Designing a minibinder against a DUF6916 protein

The target is a DUF6916 domain-containing protein from Pleioneaceae, possibly a single domain of it. Its site is a surface of strands and adjoining loops, with hydrophobic side chains among polar and charged ones.

Target sequence: MEKFNYQTLKSMQGEKLTLKNSDDTQVELTVDEISTTQAHDDKREAFSVLLSGDKETPLAQGTYQINHQSFGEVSLFMSPNSETEYEIIINRELQE

Starting binder, 63 residues: QPFAFPSAAQEAKSIEEFLIIVADYFSVKLERFIERGGDEELVRRNLRERLEEARRILRRMEQ

Backbone model:
């Protein structure tokens, strides 16, 4: 039962997520926008999560351990769009 | 759970699923580049790395 899903993240707009890299250094990013992508349909959940951070602490693209009470802990790839904006792109089949 | 690219593409069960995942990822990133302009070198480097990962995944599927 996957809690990192469109409805959960949509309800979290404005909330802060905690991210950890391999060094266990923690950073907070704010959930800005959640939107479905062109691959989204009744059999496939596909959406993008935009996150914002501090210009003084830029993050490289990579897989991060991401935590929030609403979904627990997940490891997901995140890529920067700018010095302050980051994106997680989900695409999965809904057969279960 | 492998829901985000590249893990999602790695777990694709068919070429069709792989293409859906990869095409969607790059369509979103293209849209972001058009909307933001951004640091072109950062975007180009990150997209190159993702394209190379997609090529590696495809080679494994051909085995």
């Amino acid at each position: 039962m996957e809690k990192f899903n469109y409805q959960t993240l949509k309800s979290m707009q404005g909330e802060k997520l905690t991210l950890k890299n391999s060094d266990d250094t923690q950073v907070e990013l704010t959930v800005d926008e959640i939107s479905t992508t062109q691959a989204h349909d009744d059999k496939r959940e596909a959406f993008s999560v935009l996150l914002s951070g501090d210009k003084e602490t830029p993050l490289a693209q990579g897989t991060y351990q991401i935590n929030h009470q609403s979904f627990g802990e997940v490891s997901l790839f995140m890529s920067p769009n700018s010095e302050t904006e980051y994106e997680i792109i989900i695409n999965r089949e809904l057969q279960e | 759970q492998p829901f985000a690219f590249p893990s999602a593409a790695q777990e694709a069960k068919s070429i069709e699923e792989f293409l859906i995942i990869v095409a969607d990822y790059f369509s979103v990133k293209l849209e972001r580049f058009i909307e933001r302009g951004g640091d072109e070198e950062l975007v180009r480097r990150n997209l190159r790395e993702r394209l190379e990962e997609a090529r590696r995944i495809l080679r494994r599927m051909e085995q």

All structures and binding outcomes here are computed, and none has been measured.

The binder's N-terminal loop pairs with the backbone of target N91. Its second helix lies across target T37 and I89 and forms salt bridges with target R44, E85 and E87, while its third helix meets target Q61, F77 and P80. Each variant is built on and compared with the reference, the best design so far.

L42K, in the third helix, is predicted to bind worse. The leucine rests against target P80, whereas lysine finds no lasting contact. A flexible, charged side chain is probably a poor partner for the nonpolar proline ring, and L42 stays.

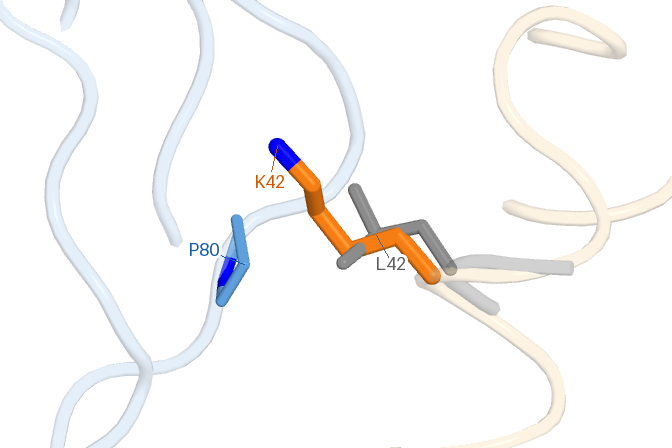
L42K beside target P80, with the old side chain in gray, the new one in orange and the target in blue. The close-ups each come from a single predicted structure, whose polar contacts are dashed; the discussion ignores those that don't recur across predictions.

P2N, in the N-terminal loop, is predicted to bind more tightly. Proline has no steady partner, but asparagine hydrogen-bonds to the backbone of target S75. Binder A4 also reaches target L76, and binder F5 pairs with the backbone of target I89, although binder F3 trades target E2 and I90 for M1. The new amide and freer backbone may help the loop settle along the strands. This becomes the reference.

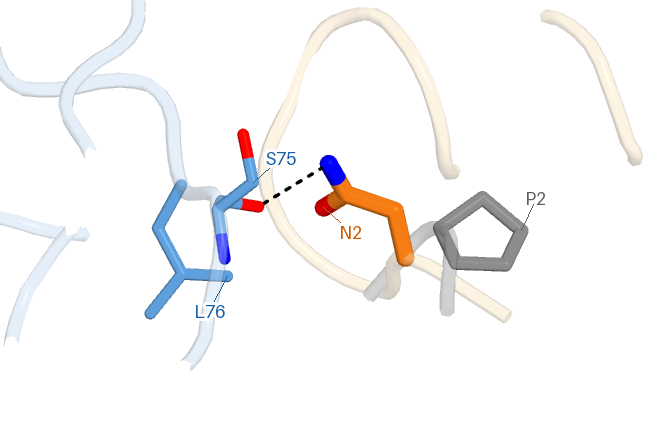
P2N with target S75 and L76.

E31Y, in the second helix, is expected to give a weaker binder. Glutamate only grazes target Q38, and tyrosine finds no stable place on the target for its ring. The backbone bond from binder F5 to target I89 also disappears, for no evident local reason. E31 is retained.

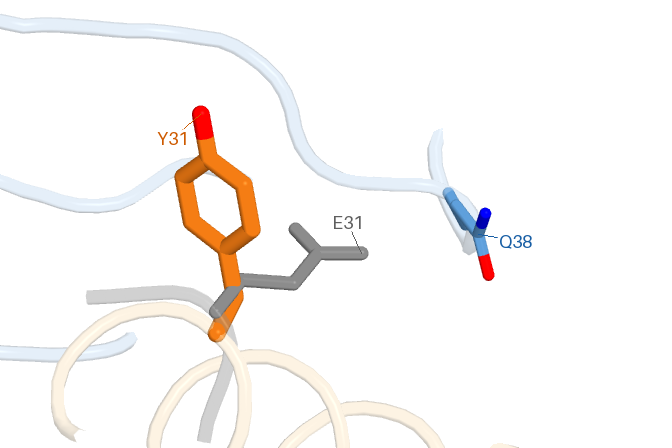
E31Y near target Q38.

Together, A4P, E17R and N46H are predicted to diminish binding. In the third helix, histidine keeps target Q61 and adds F77 and S79. In the second, position 17 switches its salt bridge from target R44 to E93. In the loop, position 4 shifts from target L76 to F77, and binder F3 loses target M1, R92 and its backbone bond to N91. Disturbing the loop may outweigh the gains, but no mutation is isolated, and none is kept.

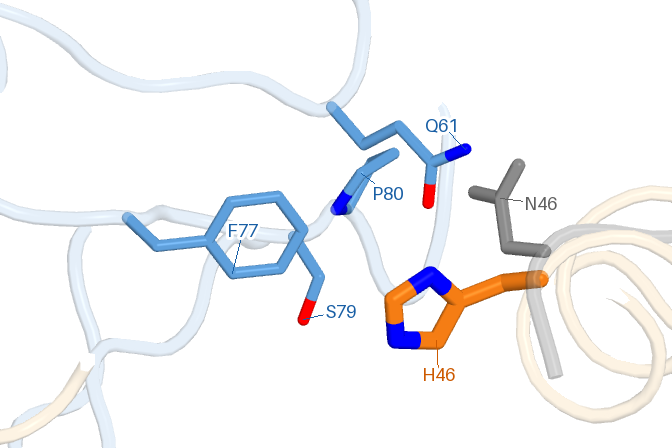
N46H with target Q61, F77, S79 and P80.

The variant with A4S, D24N and R50S is predicted to bind better. Binder S4 stays against target L76 and adds a hydrogen bond to the F77 backbone. N24 preserves the aspartate's bonds to target T37 and A39 without its charge. S50 gives up the arginine's contact with target F77 and bonds to Q61, while binder Y25 now meets target F77. Small polar groups seem to fit here, despite the loss of the binder's F5 backbone bond and K29 salt bridge. All three mutations enter the reference and share the credit.

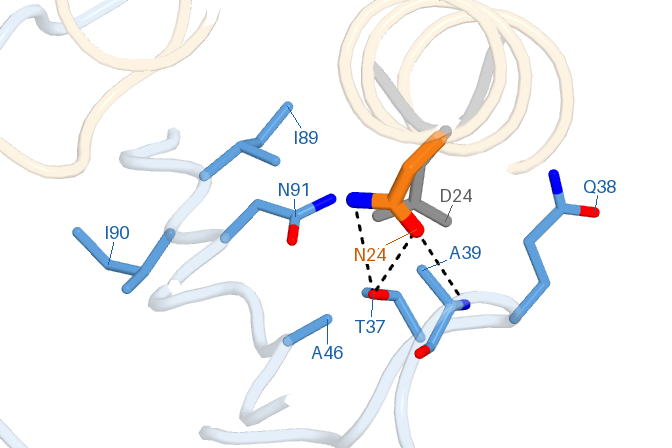
D24N among target residues including T37, A39 and N91.

With A8Q, V28F and N46V, the design is predicted to bind far more weakly. Q8, in the first helix, gains a bond to the backbone of target N91, and position 46 loses its bond to target Q61. In the second helix, V28 sits on target T37 and I89, while phenylalanine spreads onto S35, A46, S48 and their neighbors. The ring may crowd the interface, since binder N24 loses its bond to target A39, but the other mutations could also be responsible. The reference stands.

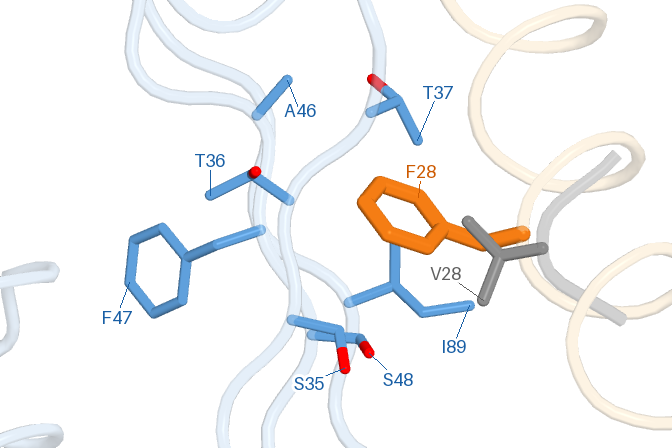
V28F with target S35, T36, T37, A46, F47, S48 and I89.

Combining S27G, R36V and E49L is predicted to diminish binding. In the second helix, position 27 loses a hydrogen bond to target Q38, and position 36 loses target L50 and a salt bridge to E85. In the third, position 49 loses its bond to target Q61. None of the replacements has a polar side chain, which plausibly explains the result, and all are discarded.

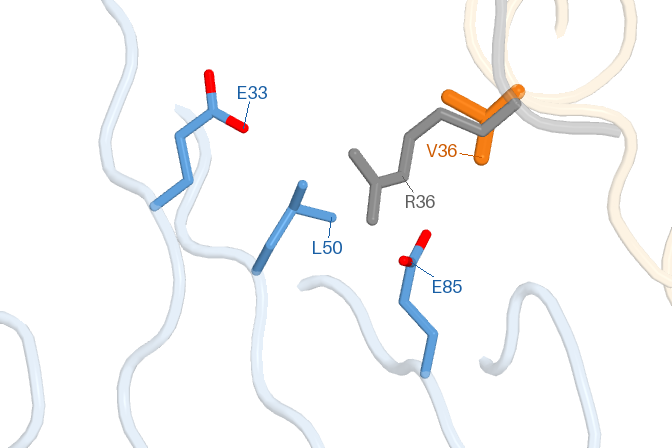
R36V with target E33, L50 and E85.

F3L, S4M and A23V are expected to make a much weaker binder. L3 still touches target R92 but lacks the backbone bond to N91. M4 reaches target I90 but gives up the serine's bond to F77, and binder N2 releases target S75 and L76. Position 23 stays at the fringe of target Q38. Added hydrophobic contact apparently fails to replace the loop's hydrogen bonds, and the reference is unchanged.

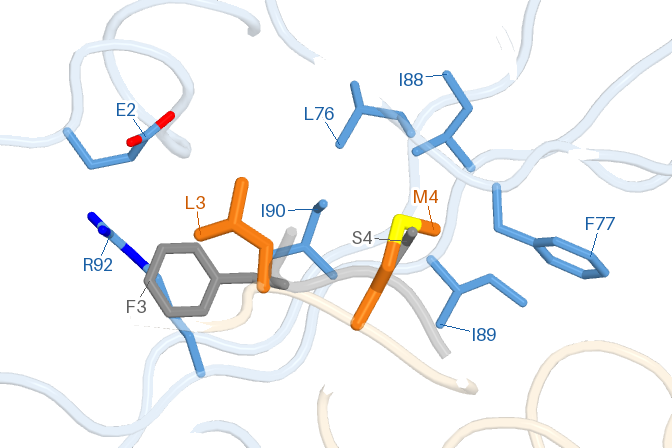
S4M and F3L with target residues including L76, F77, I90 and R92.

V43I, in the third helix, is predicted to leave binding about the same. Both side chains lean on target N81, and the extra carbon finds no new partner. The reference keeps valine.

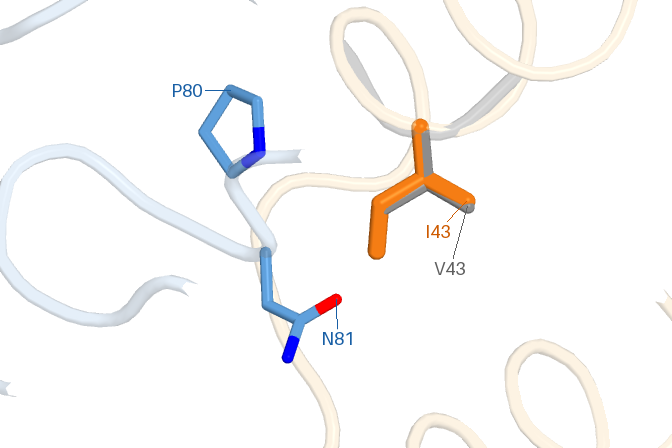
V43I beside target P80 and N81.

A variant carrying N24V, S27R and R36I, all in the second helix, is predicted to bind far worse. R27 maintains the hydrogen bond to target Q38. V24, however, loses the bonds to target T37 and A39, and I36 leaves target L50 and E85 for N81. Nonpolar replacements for paired polar groups are again a likely cause, and the variant is dropped.

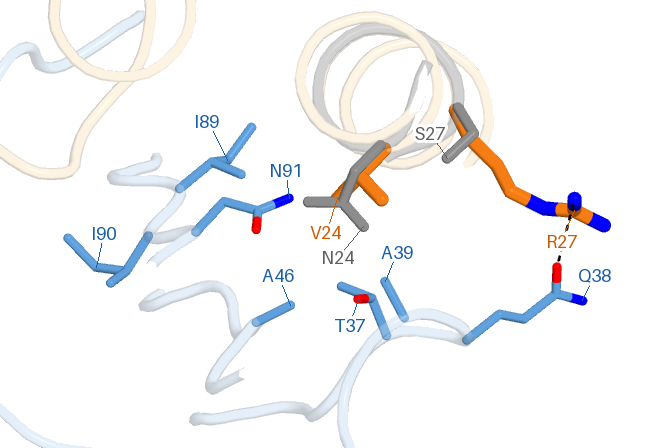
N24V and S27R with target residues including T37, Q38 and A39.

P6N, R32Q and N46R together are predicted to diminish binding sharply. In the reference, P6 in the first helix lies against target F77, and N46 meets target Q61. Binder R32 bonds to target S48, covers L50 and pairs with E87. The variant cannot be placed reliably on the target, so its contacts are unknown. Glutamine lacks the charge for that salt bridge, which is one possible cause. None of the three is kept.

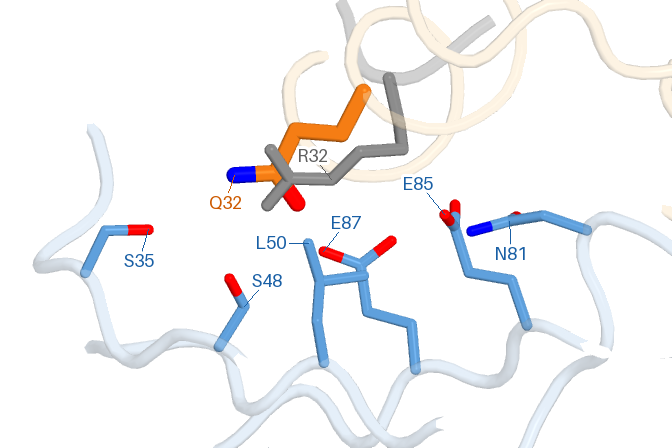
R32Q, overlaid on the reference's pose, with target residues including S48, L50 and E87.

A23G, V43I and R55K together are predicted to boost binding. Their own contacts do not explain why: position 23 still skims target Q38, position 43 still meets target N81, and position 55 in the third helix has no steady partner. Elsewhere, binder E17 and K29 settle against target R44 and S79 respectively, hinting at a small shift in fit. All three are carried forward.

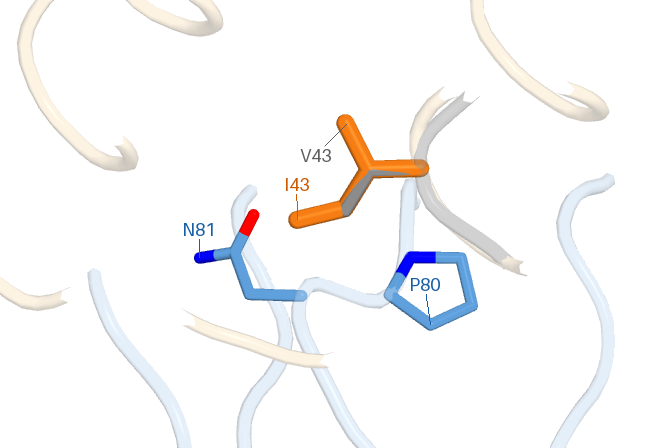
V43I with target P80 and N81.

E17D makes little difference to predicted binding. The shorter acid no longer lies against target R44 but keeps the salt bridge, and it remains near the like charge of target E93. Charge seems to matter more than length here, and E17 stays.

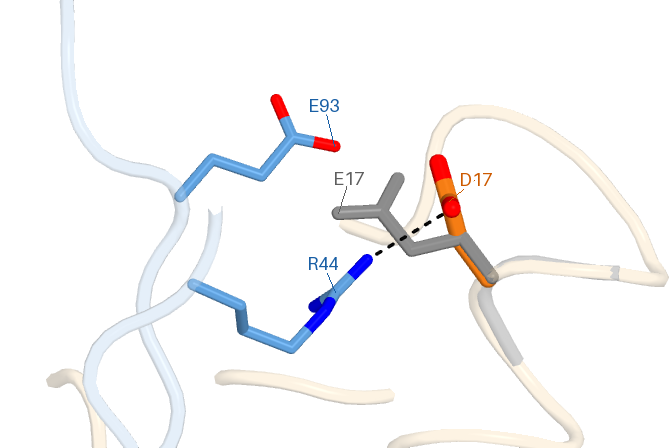
E17D with target R44 and E93.

The variant with F3E, E17K and I43V is predicted to bind much more weakly. Binder E3 gains a salt bridge to target R92, K17 pairs with target E93 instead of R44, and V43 still touches target N81. Meanwhile, binder N2 loses its bond to target S75, and both N2 and S4 leave target L76. The new charge pairs apparently cannot offset these losses, and the variant is set aside.

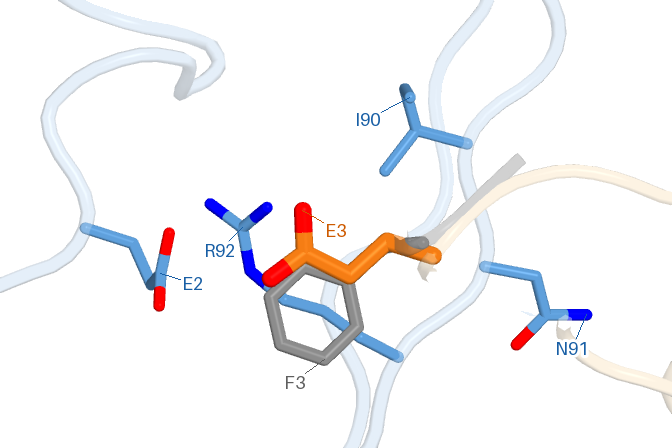
F3E with target E2, I90, N91 and R92.

S50W is expected to give a far weaker binder. Tryptophan keeps a hydrogen bond to target Q61 and reaches F77, but binder Y25 loses its own contact with that ring, and binder K29 no longer rests on target S79. The bulky indole probably competes with the second helix for space. Serine is retained.

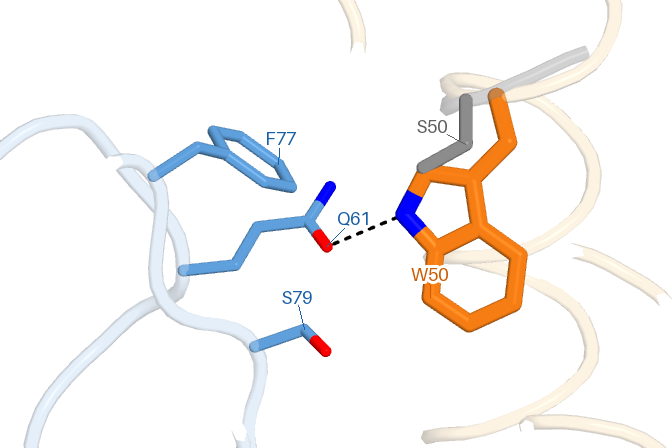
S50W with target Q61, F77 and S79.

I43V alone is predicted to bind worse. Valine still meets target N81, yet binder N2 loses target S75 and L76, and S4 no longer lies against target F77. The local contacts do not explain this distant effect. Since the two residues were about equivalent before A23G and R55K, the benefit of isoleucine seems to depend on that background. I43 stays.

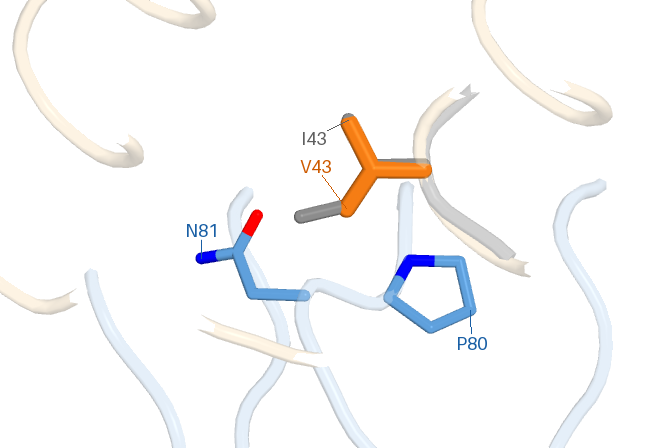
I43V beside target P80 and N81.

The best design overall carries P2N, A4S, A23G, D24N, V43I, R50S and R55K. It is predicted to bind far better than the start, with a confidently modelled interface.

Final sequence: QNFSFPSAAQEAKSIEEFLIIVGNYFSVKLERFIERGGDEELIRRNLRESLEEAKRILRRMEQ

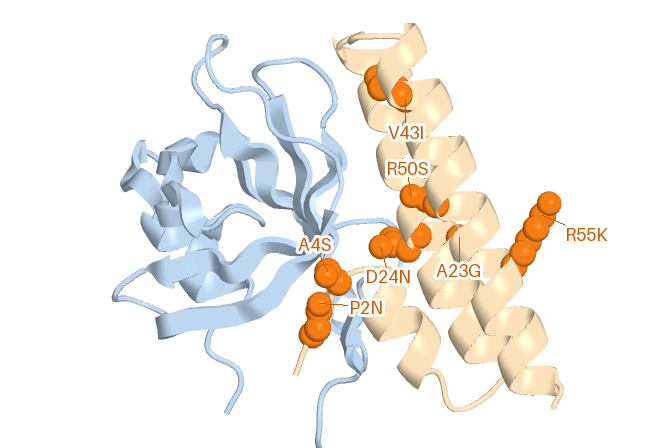
The final complex, with the target in pale blue, the binder in pale orange and side chains that differ from the start as orange spheres.

Against this target, the predictions favor an N-terminal loop that hydrogen-bonds to the target backbone, with binder N2, F3 and S4 meeting target S75, N91 and F77 respectively. In the second helix, they favor a hydrophobic center, aromatic Y25 and compact V28, over target I89. Around it belong an acid at binder position 17 for target R44, hydrogen-bonding side chains at 24 and 27 for target T37 to A39, and arginines at 32 and 36 for target E87 and E85. In the third helix, they favor nonpolar L42 and I43 against target P80 and N81, and polar residues, including a small one at 50, around target Q61.

The changes to avoid are bulk at binder position 50, lysine at 42 and tyrosine at 31. Less certainly, because the mutations came in groups, the predictions also disfavor a large ring at 28, positive charge at 17, nonpolar residues at 24 and 36, and substitutions that loosen the N-terminal loop, even when they add contacts elsewhere.